# Shaping an antibody against a Mesorhizobium DUF551 protein

The target was a DUF551 domain-containing protein from Mesorhizobium, or possibly one domain of it. Its site spanned strands and loops, mixing hydrophobic side chains with polar and charged ones.

Target sequence: MWNPIASAPYGRSLEVAVIDDDGLHTLIFPCEKGREGWKNATNGARVDIRPTHWRDWEPKNKQPG

Starting antibody Fv: VH: QVQLVQSGAEVKKPGSSVKVSCKASGYTSTLHDANWVRQAPGQGLEWIGQILSAFRLKNYNAKFQGRVTITVDKSTTTAYMELSSLRSEDTAVYFCAGINVELRNFGFGYWGQGTTVTVSS VL: DIQMTQSPSSLSASVGDRVTITCKASQDIRNYLAWYQQKPGKAPKFLIYYASNLGWGVPDRFSGSGSGTDFTLTISSLQPEDFATYFCQQQYSDPLTFGQGTKLEIK

Computed backbone of the complex, before any changes:
Amino acid sequence: MWNPIASAPYGRSLEVAVIDDDGLHTLIFPCEKGREGWKNATNGARVDIRPTHWRDWEPKNKQPG
Amino acid sequence: QVQLVQSGAEVKKPGSSVKVSCKASGYTSTLHDANWVRQAPGQGLEWIGQILSAFRLKNYNAKFQGRVTITVDKSTTTAYMELSSLRSEDTAVYFCAGINVELRNFGFGYWGQGTTVTVSS
Amino acid sequence: DIQMTQSPSSLSASVGDRVTITCKASQDIRNYLAWYQQKPGKAPKFLIYYASNLGWGVPDRFSGSGSGTDFTLTISSLQPEDFATYFCQQQYSDPLTFGQGTKLEIK
Repeated sequence: MWNPIASAPYGRSLEVAVIDDDGLHTLIFPCEKGREGWKNATNGARVDIRPTHWRDWEPKNKQPG
Repeated sequence: QVQLVQSGAEVKKPGSSVKVSCKASGYTSTLHDANWVRQAPGQGLEWIGQILSAFRLKNYNAKFQGRVTITVDKSTTTAYMELSSLRSEDTAVYFCAGINVELRNFGFGYWGQGTTVTVSS
Repeated sequence: DIQMTQSPSSLSASVGDRVTITCKASQDIRNYLAWYQQKPGKAPKFLIYYASNLGWGVPDRFSGSGSGTDFTLTISSLQPEDFATYFCQQQYSDPLTFGQGTKLEIK
């Protein structure tokens, strides 16, 4: 379930997406919403992105498919 | 299913440029997020850079910064990698690669067949 | 840049063997590690993400483990189609570096 980006919390590892006419586009790293924009949560690097949706960072479950 | 089809092999002289194409076909494409990876003969894999156009983000390996440009033409569903000022050590197979979002493979789940670029005098 | 070092560089094994390949990162990369299989003349094939999660359609004889700097790929019972070169890749920070590869040959 994807949440609109306006509701994204600060200080948490999030999966971010752009959902547009071409479909769903995701990043392979968690992001964190900071006061100065978005960061890659794995290493703290700034990322200049404009995601449209978010959810909590939960990599694919380890259970087999 | 998405397929990535790359342009054909190229033979280039030192100092010239090469532009490799990678066309996606299928439903939702990886063209908004394309990675480029190369493999020199008998060697391992080397990440060149990526474009995440839905996020308006381009990242290049610093080794190639200033010589590489990665772009996407959305109208033709084709990604491009252009490498300039070619040297003999740029001889390699160049692959495009992307994330399979539908399968949630958080690695490079789609790969093109590779494009051999040979740089020789 | 984060250096990824694989061992062994090559090994020989027989069908049915249990095989373990290791990958060491030059710094802590948490679990942001992928494994790929590559056969001669072919593009790499995705196997494992986040150190231990099998990609869709990957046989369950493949497994991954580790975190931090030390990672392993294990094939529990080697099959004829598993003779290939295996690469790890860190996905922690740019540039997304690969290990040098481990060639698995038939004995």

Every structure and outcome here was computed, not measured in an assay. Binder residues carry H: for the heavy chain or L: for the light chain, and target residues have no prefix. Numbering is sequential along each chain. Each variant was made from, and compared with, the best design so far, called the incumbent.

## CDR-H3 at I28

The first variant was H:F106->L, at a CDR-H3 phenylalanine that rested against the target's I28. Predicted affinity fell. The variant could not be placed reliably on the target, so its contacts offered no explanation.

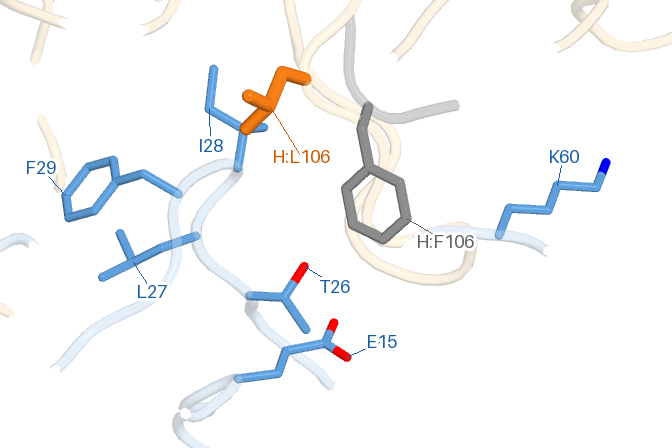
H:F106->L overlaid on the incumbent's pose, with the old side chain gray, the new one orange, and target residues including E15, I28 and K60 blue. The close-ups each come from a single predicted structure, whose polar contacts are dashed; the text counts only contacts that most of the models share.

## CDR-H2 and the surrounding loops

In H:R56->V + L:R30->D, the heavy-chain arginine had grazed D48, while the light-chain one had brushed A41 and T42. The pair was predicted to bind more weakly, and no dependable pose emerged. Losing positive charge near the acidic D48 may have mattered, but neither swap was tested alone.

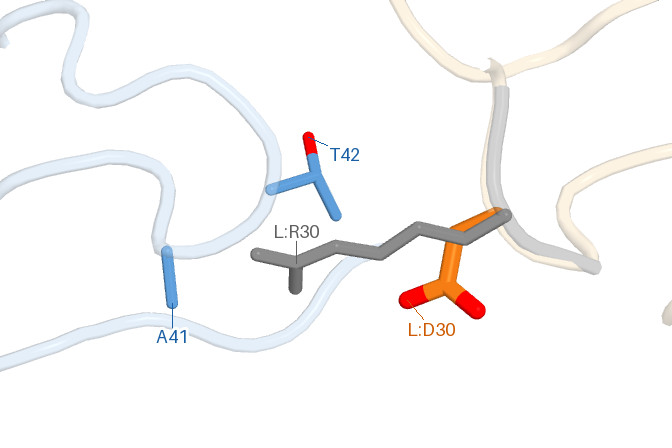
L:R30->D overlaid on the incumbent's pose, beside target A41 and T42.

H:A54->G removed a CDR-H2 methyl group that sat against V18 and H25. Predicted affinity rose, and this variant became the incumbent. Glycine only skimmed the same residues. Its smaller size or greater backbone freedom may have helped the loop settle around the neighboring H:F55.

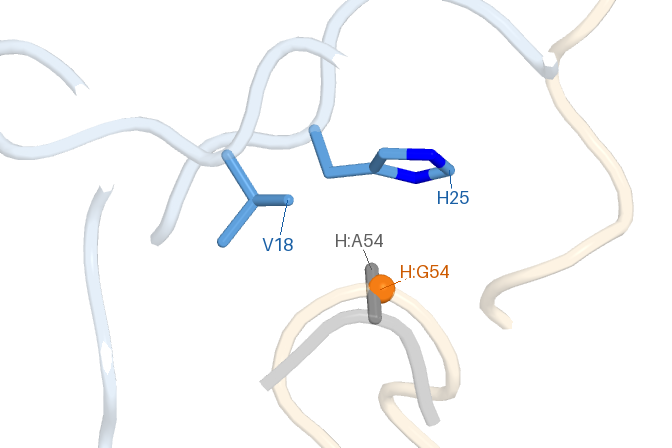
H:A54->G beside target V18 and H25.

Next, H:G54->R + L:R30->N replaced that glycine near V18 and H25, along with the CDR-L1 arginine, which now hydrogen-bonded to the backbone of T42. Predicted affinity fell sharply, and the binding geometry was uncertain. Arginine might have crowded CDR-H2, while the shorter asparagine might not have reached T42.

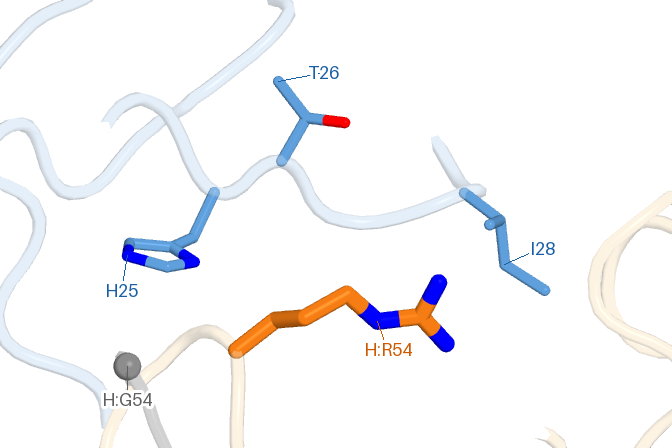
H:G54->R with target H25, T26 and I28.

The variant H:F55->S + H:L57->I + L:S52->N touched both chains. H:F55 had nestled among V16, A17, V18, H25, T26, L27, I49 and P51, H:L57 had leaned on I49, and L:S52 had no lasting contact. The result was predicted to bind far more weakly and had no trustworthy pose. Trading a large aromatic ring for a small polar group in a mostly hydrophobic patch was the likeliest cause, though the other swaps could have contributed.

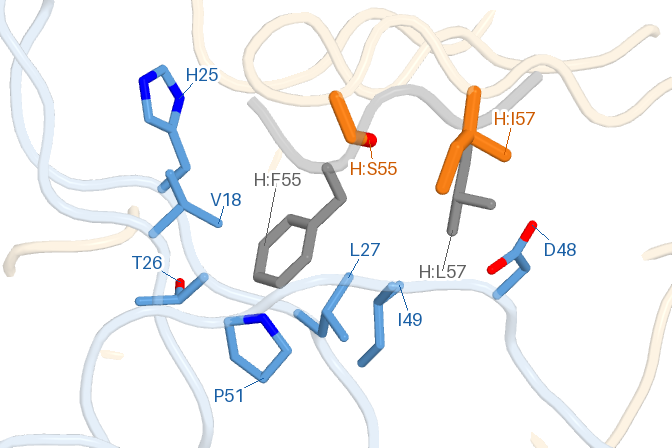
H:F55->S + H:L57->I overlaid on the incumbent's pose, near target V18, H25, L27, I49 and P51.

H:G107->I put a branched side chain on a CDR-H3 glycine that lay lightly against I28. A large fall in predicted affinity followed. There was no reliable structure to inspect, but the loop may have lacked room for isoleucine or needed a backbone shape that glycine adopts more easily.

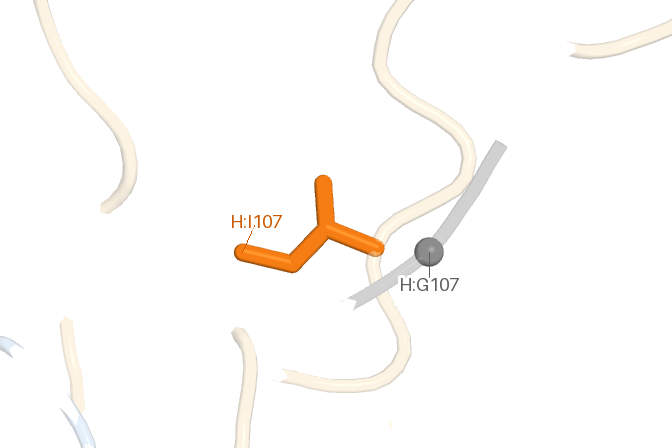
H:G107->I, with no target residue close enough to be drawn.

H:S29->Y + H:G54->D + L:S93->G changed residues with only glancing contacts: H:S29 with D22, G23 and L24, H:G54 with V18 and H25, and L:S93 with N43. Predicted affinity fell steeply, leaving the pose unresolved. This fitted a preference for minimal bulk at H:54, although the loss could not be assigned to the aspartate alone.

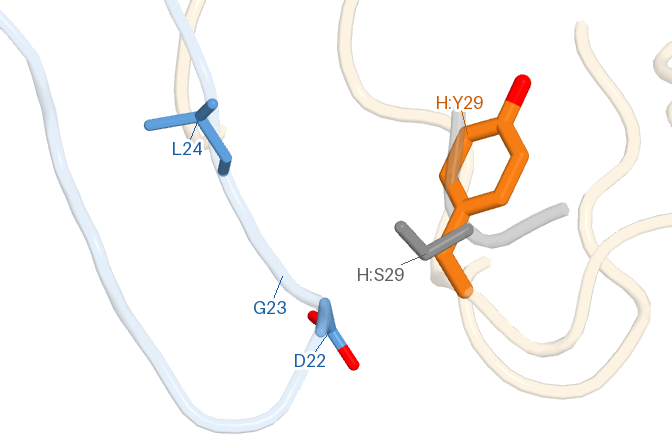
H:S29->Y overlaid on the incumbent's pose, beside target D22, G23 and L24.

## The T26 to F29 stretch and its charged neighbors

In H:L52->Y + H:V101->T + H:F106->P, the leucine had just reached L27, and the valine had grazed L24 and T26. The phenylalanine lay against I28, W57 and P59 in the incumbent. This variant was predicted to bind much more tightly, and all three swaps were carried forward.

The binder shifted on the target. H:Y52 settled against L27 and F29, H:T101 met I28, and H:P106 only brushed I28. H:R104 gained contact with W57 and K60 and moved away from the positive R55, while L:Y50 lost its contact with W57 and its hydrogen bond to the I28 backbone. Tyrosine's broad ring may have covered the hydrophobic stretch better, and proline may have reshaped CDR-H3 as leucine could not, but no single swap could take the credit.

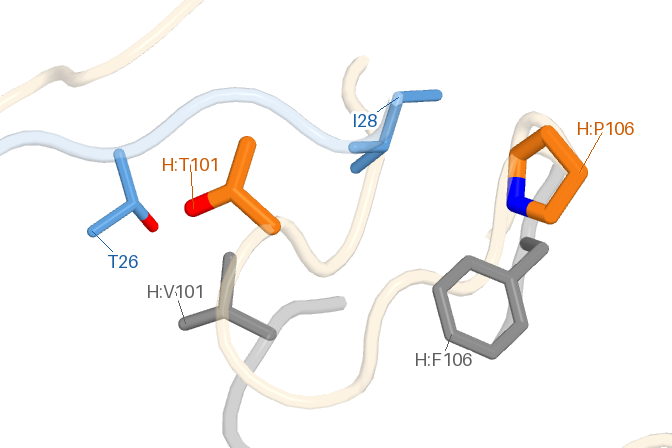
H:V101->T + H:F106->P near target T26 and I28, with the earlier binder overlaid on the variant's pose.

H:R104->K + L:Y92->F paired two conservative swaps. H:R104 had formed a salt bridge with E15, hydrogen-bonded to the E58 backbone, and lain against I28, W57 and the like-charged K60. L:Y92 had rested on T42 and N43, with a backbone hydrogen bond to N43. Predicted affinity was about unchanged, so the incumbent stayed.

Lysine kept the salt bridge and hydrogen-bonded to T26 and the L27 backbone. Phenylalanine preserved the tyrosine's contacts, and L:Y32 gained a hydrogen bond to T42. Either both swaps were tolerated or their effects cancelled.

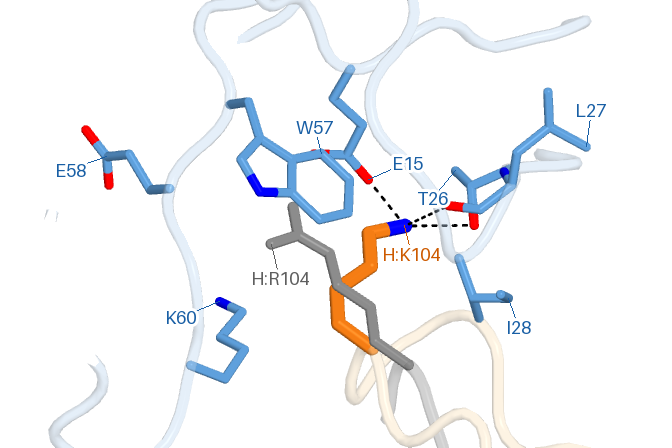
H:R104->K among target E15, T26, L27, I28, W57, E58 and K60.

Then came H:Y52->R + H:E102->D + H:N105->E. The tyrosine had covered L27 and F29, while H:E102 and H:N105 had faint contacts with K60 and I28, respectively. Much weaker binding was predicted. Arginine scarcely reached L27 and F29, and neither new acidic residue held a contact. A charged, flexible side chain probably suited this hydrophobic surface poorly, though the CDR-H3 swaps may have shared the cost.

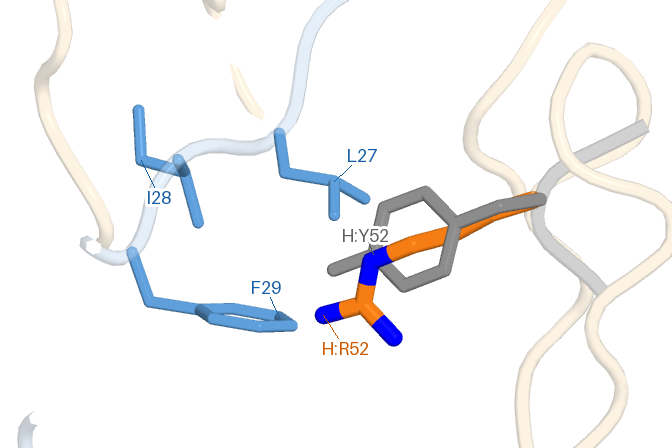
H:Y52->R beside target L27, I28 and F29.

H:R104->Y + L:N31->L + L:Y50->S replaced the arginine paired with E15, an asparagine with no stable contact, and a tyrosine now resting on Q63. Predicted affinity fell. H:Y104 lay against P59 and K60 but could not form the salt bridge, and neither new light-chain residue engaged the target. H:H32 also lost H25, although H:F55 and H:P106 gained packing. The missing charge pair was a plausible cause, as was the loss of the L:Y50 ring.

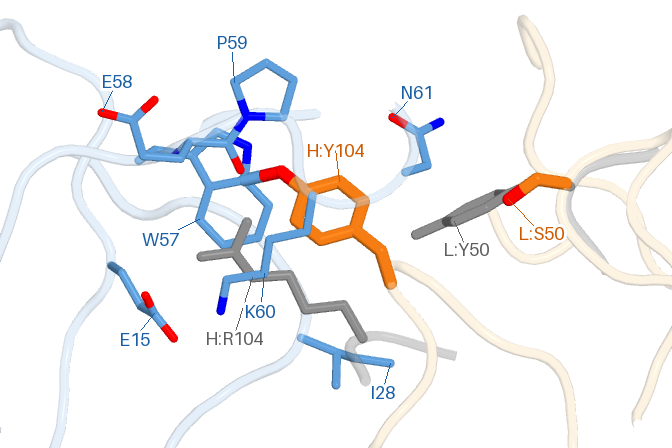
H:R104->Y + L:Y50->S with target residues including E15, W57, P59 and K60.

## The polar rim, from T42 to K60

L:R30->K exchanged one positive side chain for another at a position that now only grazed T42. Predicted affinity held about level, and the swap was not kept. Lysine made the same faint contact, suggesting that either basic residue could serve here.

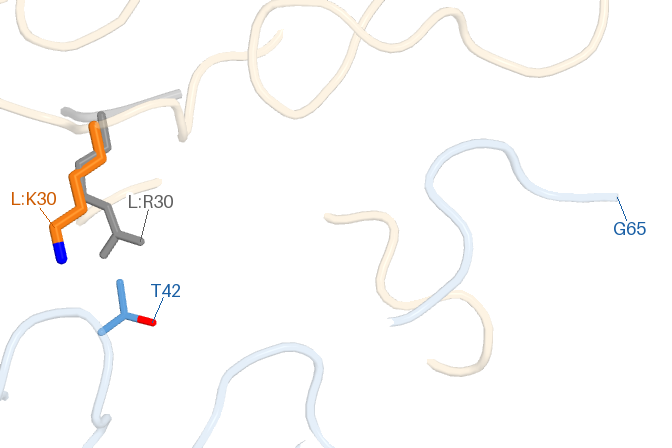
L:R30->K with target T42 and G65.

H:N105->E was next tried alone, replacing the asparagine that skimmed I28. The variant was predicted to bind more weakly. Glutamate only brushed K60, and the surroundings rearranged: H:T101 lost I28, H:H32 lost H25, and H:R104 left W57 and approached R55. New packing by H:F55 and H:P106 apparently did not offset the disturbance.

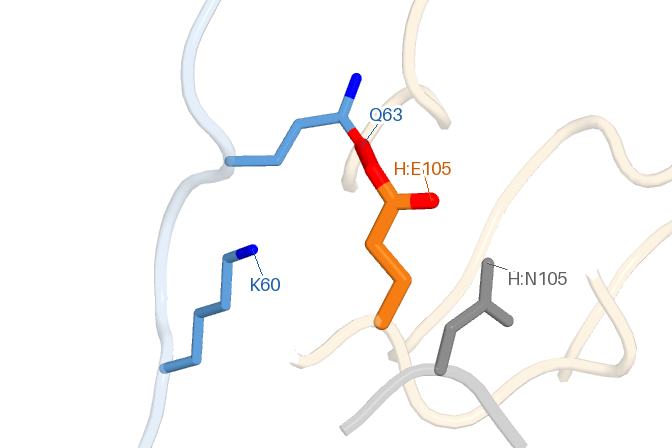
H:N105->E with target K60 and Q63.

With L:S52->D, a negative charge replaced a CDR-L2 serine that had no persistent partner on the target. There was little change in predicted affinity, and the incumbent remained. Aspartate found no partner either, which probably explained the tolerance, even though H:H32 lost its contact with H25.

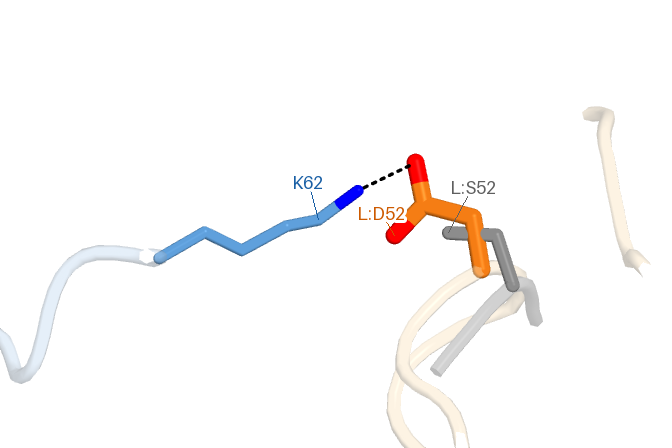
L:S52->D with target K62.

H:L31->K + H:R104->K changed a CDR-H1 leucine with no regular target contact, together with the arginine that bridged to E15 and touched I28, W57, E58 and K60. Predicted affinity rose, making this the incumbent.

H:K31 still made no steady contact. H:K104 kept the E15 salt bridge and lay against W57 and K60, despite sitting near R55. Meanwhile H:T101 gained packing and a hydrogen bond with T26, and H:F55 reached P51. The benefit may have come from these better-seated neighbors. Since H:R104->K had brought no gain alongside L:Y92->F, it could not be credited alone.

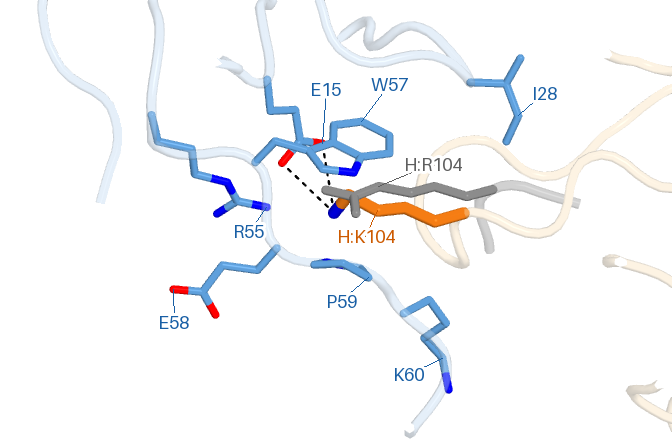
H:R104->K among target residues including E15, R55, W57 and K60.

H:N105->E + L:Y92->F revisited the asparagine near I28 and the tyrosine on T42 and N43. Weaker binding was predicted. Phenylalanine again kept the tyrosine's contacts, and glutamate formed a salt bridge with K60, but H:T101 lost its hold on T26 and L27. Given its earlier result alone, glutamate was the likelier cause: a new salt bridge may not repay the contacts it disrupts nearby.

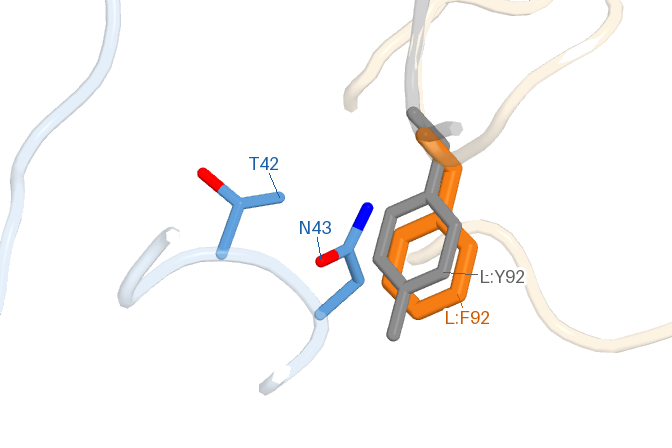
L:Y92->F beside target T42 and N43.

## The interface as a whole

The best design carried H:L31->K + H:L52->Y + H:A54->G + H:V101->T + H:R104->K + H:F106->P, with an unchanged light chain. It was predicted to bind far more tightly than the start, and its interface was modelled with confidence.

Final sequence: VH: QVQLVQSGAEVKKPGSSVKVSCKASGYTSTKHDANWVRQAPGQGLEWIGQIYSGFRLKNYNAKFQGRVTITVDKSTTTAYMELSSLRSEDTAVYFCAGINTELKNPGFGYWGQGTTVTVSS VL: DIQMTQSPSSLSASVGDRVTITCKASQDIRNYLAWYQQKPGKAPKFLIYYASNLGWGVPDRFSGSGSGTDFTLTISSLQPEDFATYFCQQQYSDPLTFGQGTKLEIK

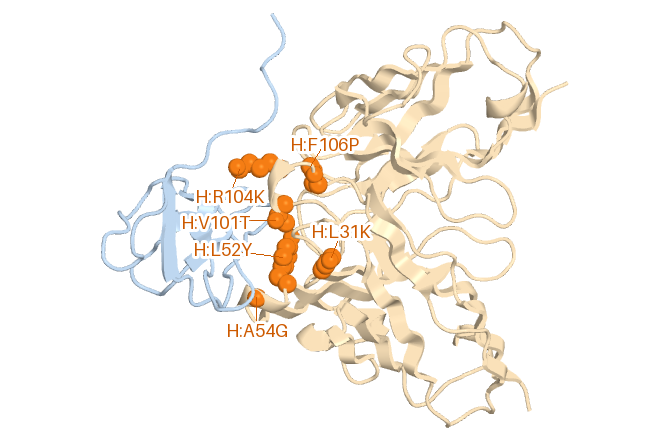
The whole final complex, with the target pale blue, the binder pale orange and side chains that differ from the start as orange spheres.

The predictions favored aromatic rings in CDR-H2: H:F55 in the patch around V18, L27 and I49, and H:Y52 across L27 and F29, with glycine at H:54. In CDR-H3, they favored a combination of H:I99 and H:P106 against I28, a small hydrogen-bonding threonine at H:101 for T26, and a positive side chain at H:104 for E15. Around the edge, H:K74 paired with D22, while L:R30, L:Y32 and an aromatic ring at L:92 held the loop bearing T42 and N43.

Single swaps argued against leucine at H:106, isoleucine at H:107 and glutamate at H:105. With less certainty, the combined swaps argued against large or charged residues at H:54, losing either CDR-H2 ring, and removing the positive charge that faced E15.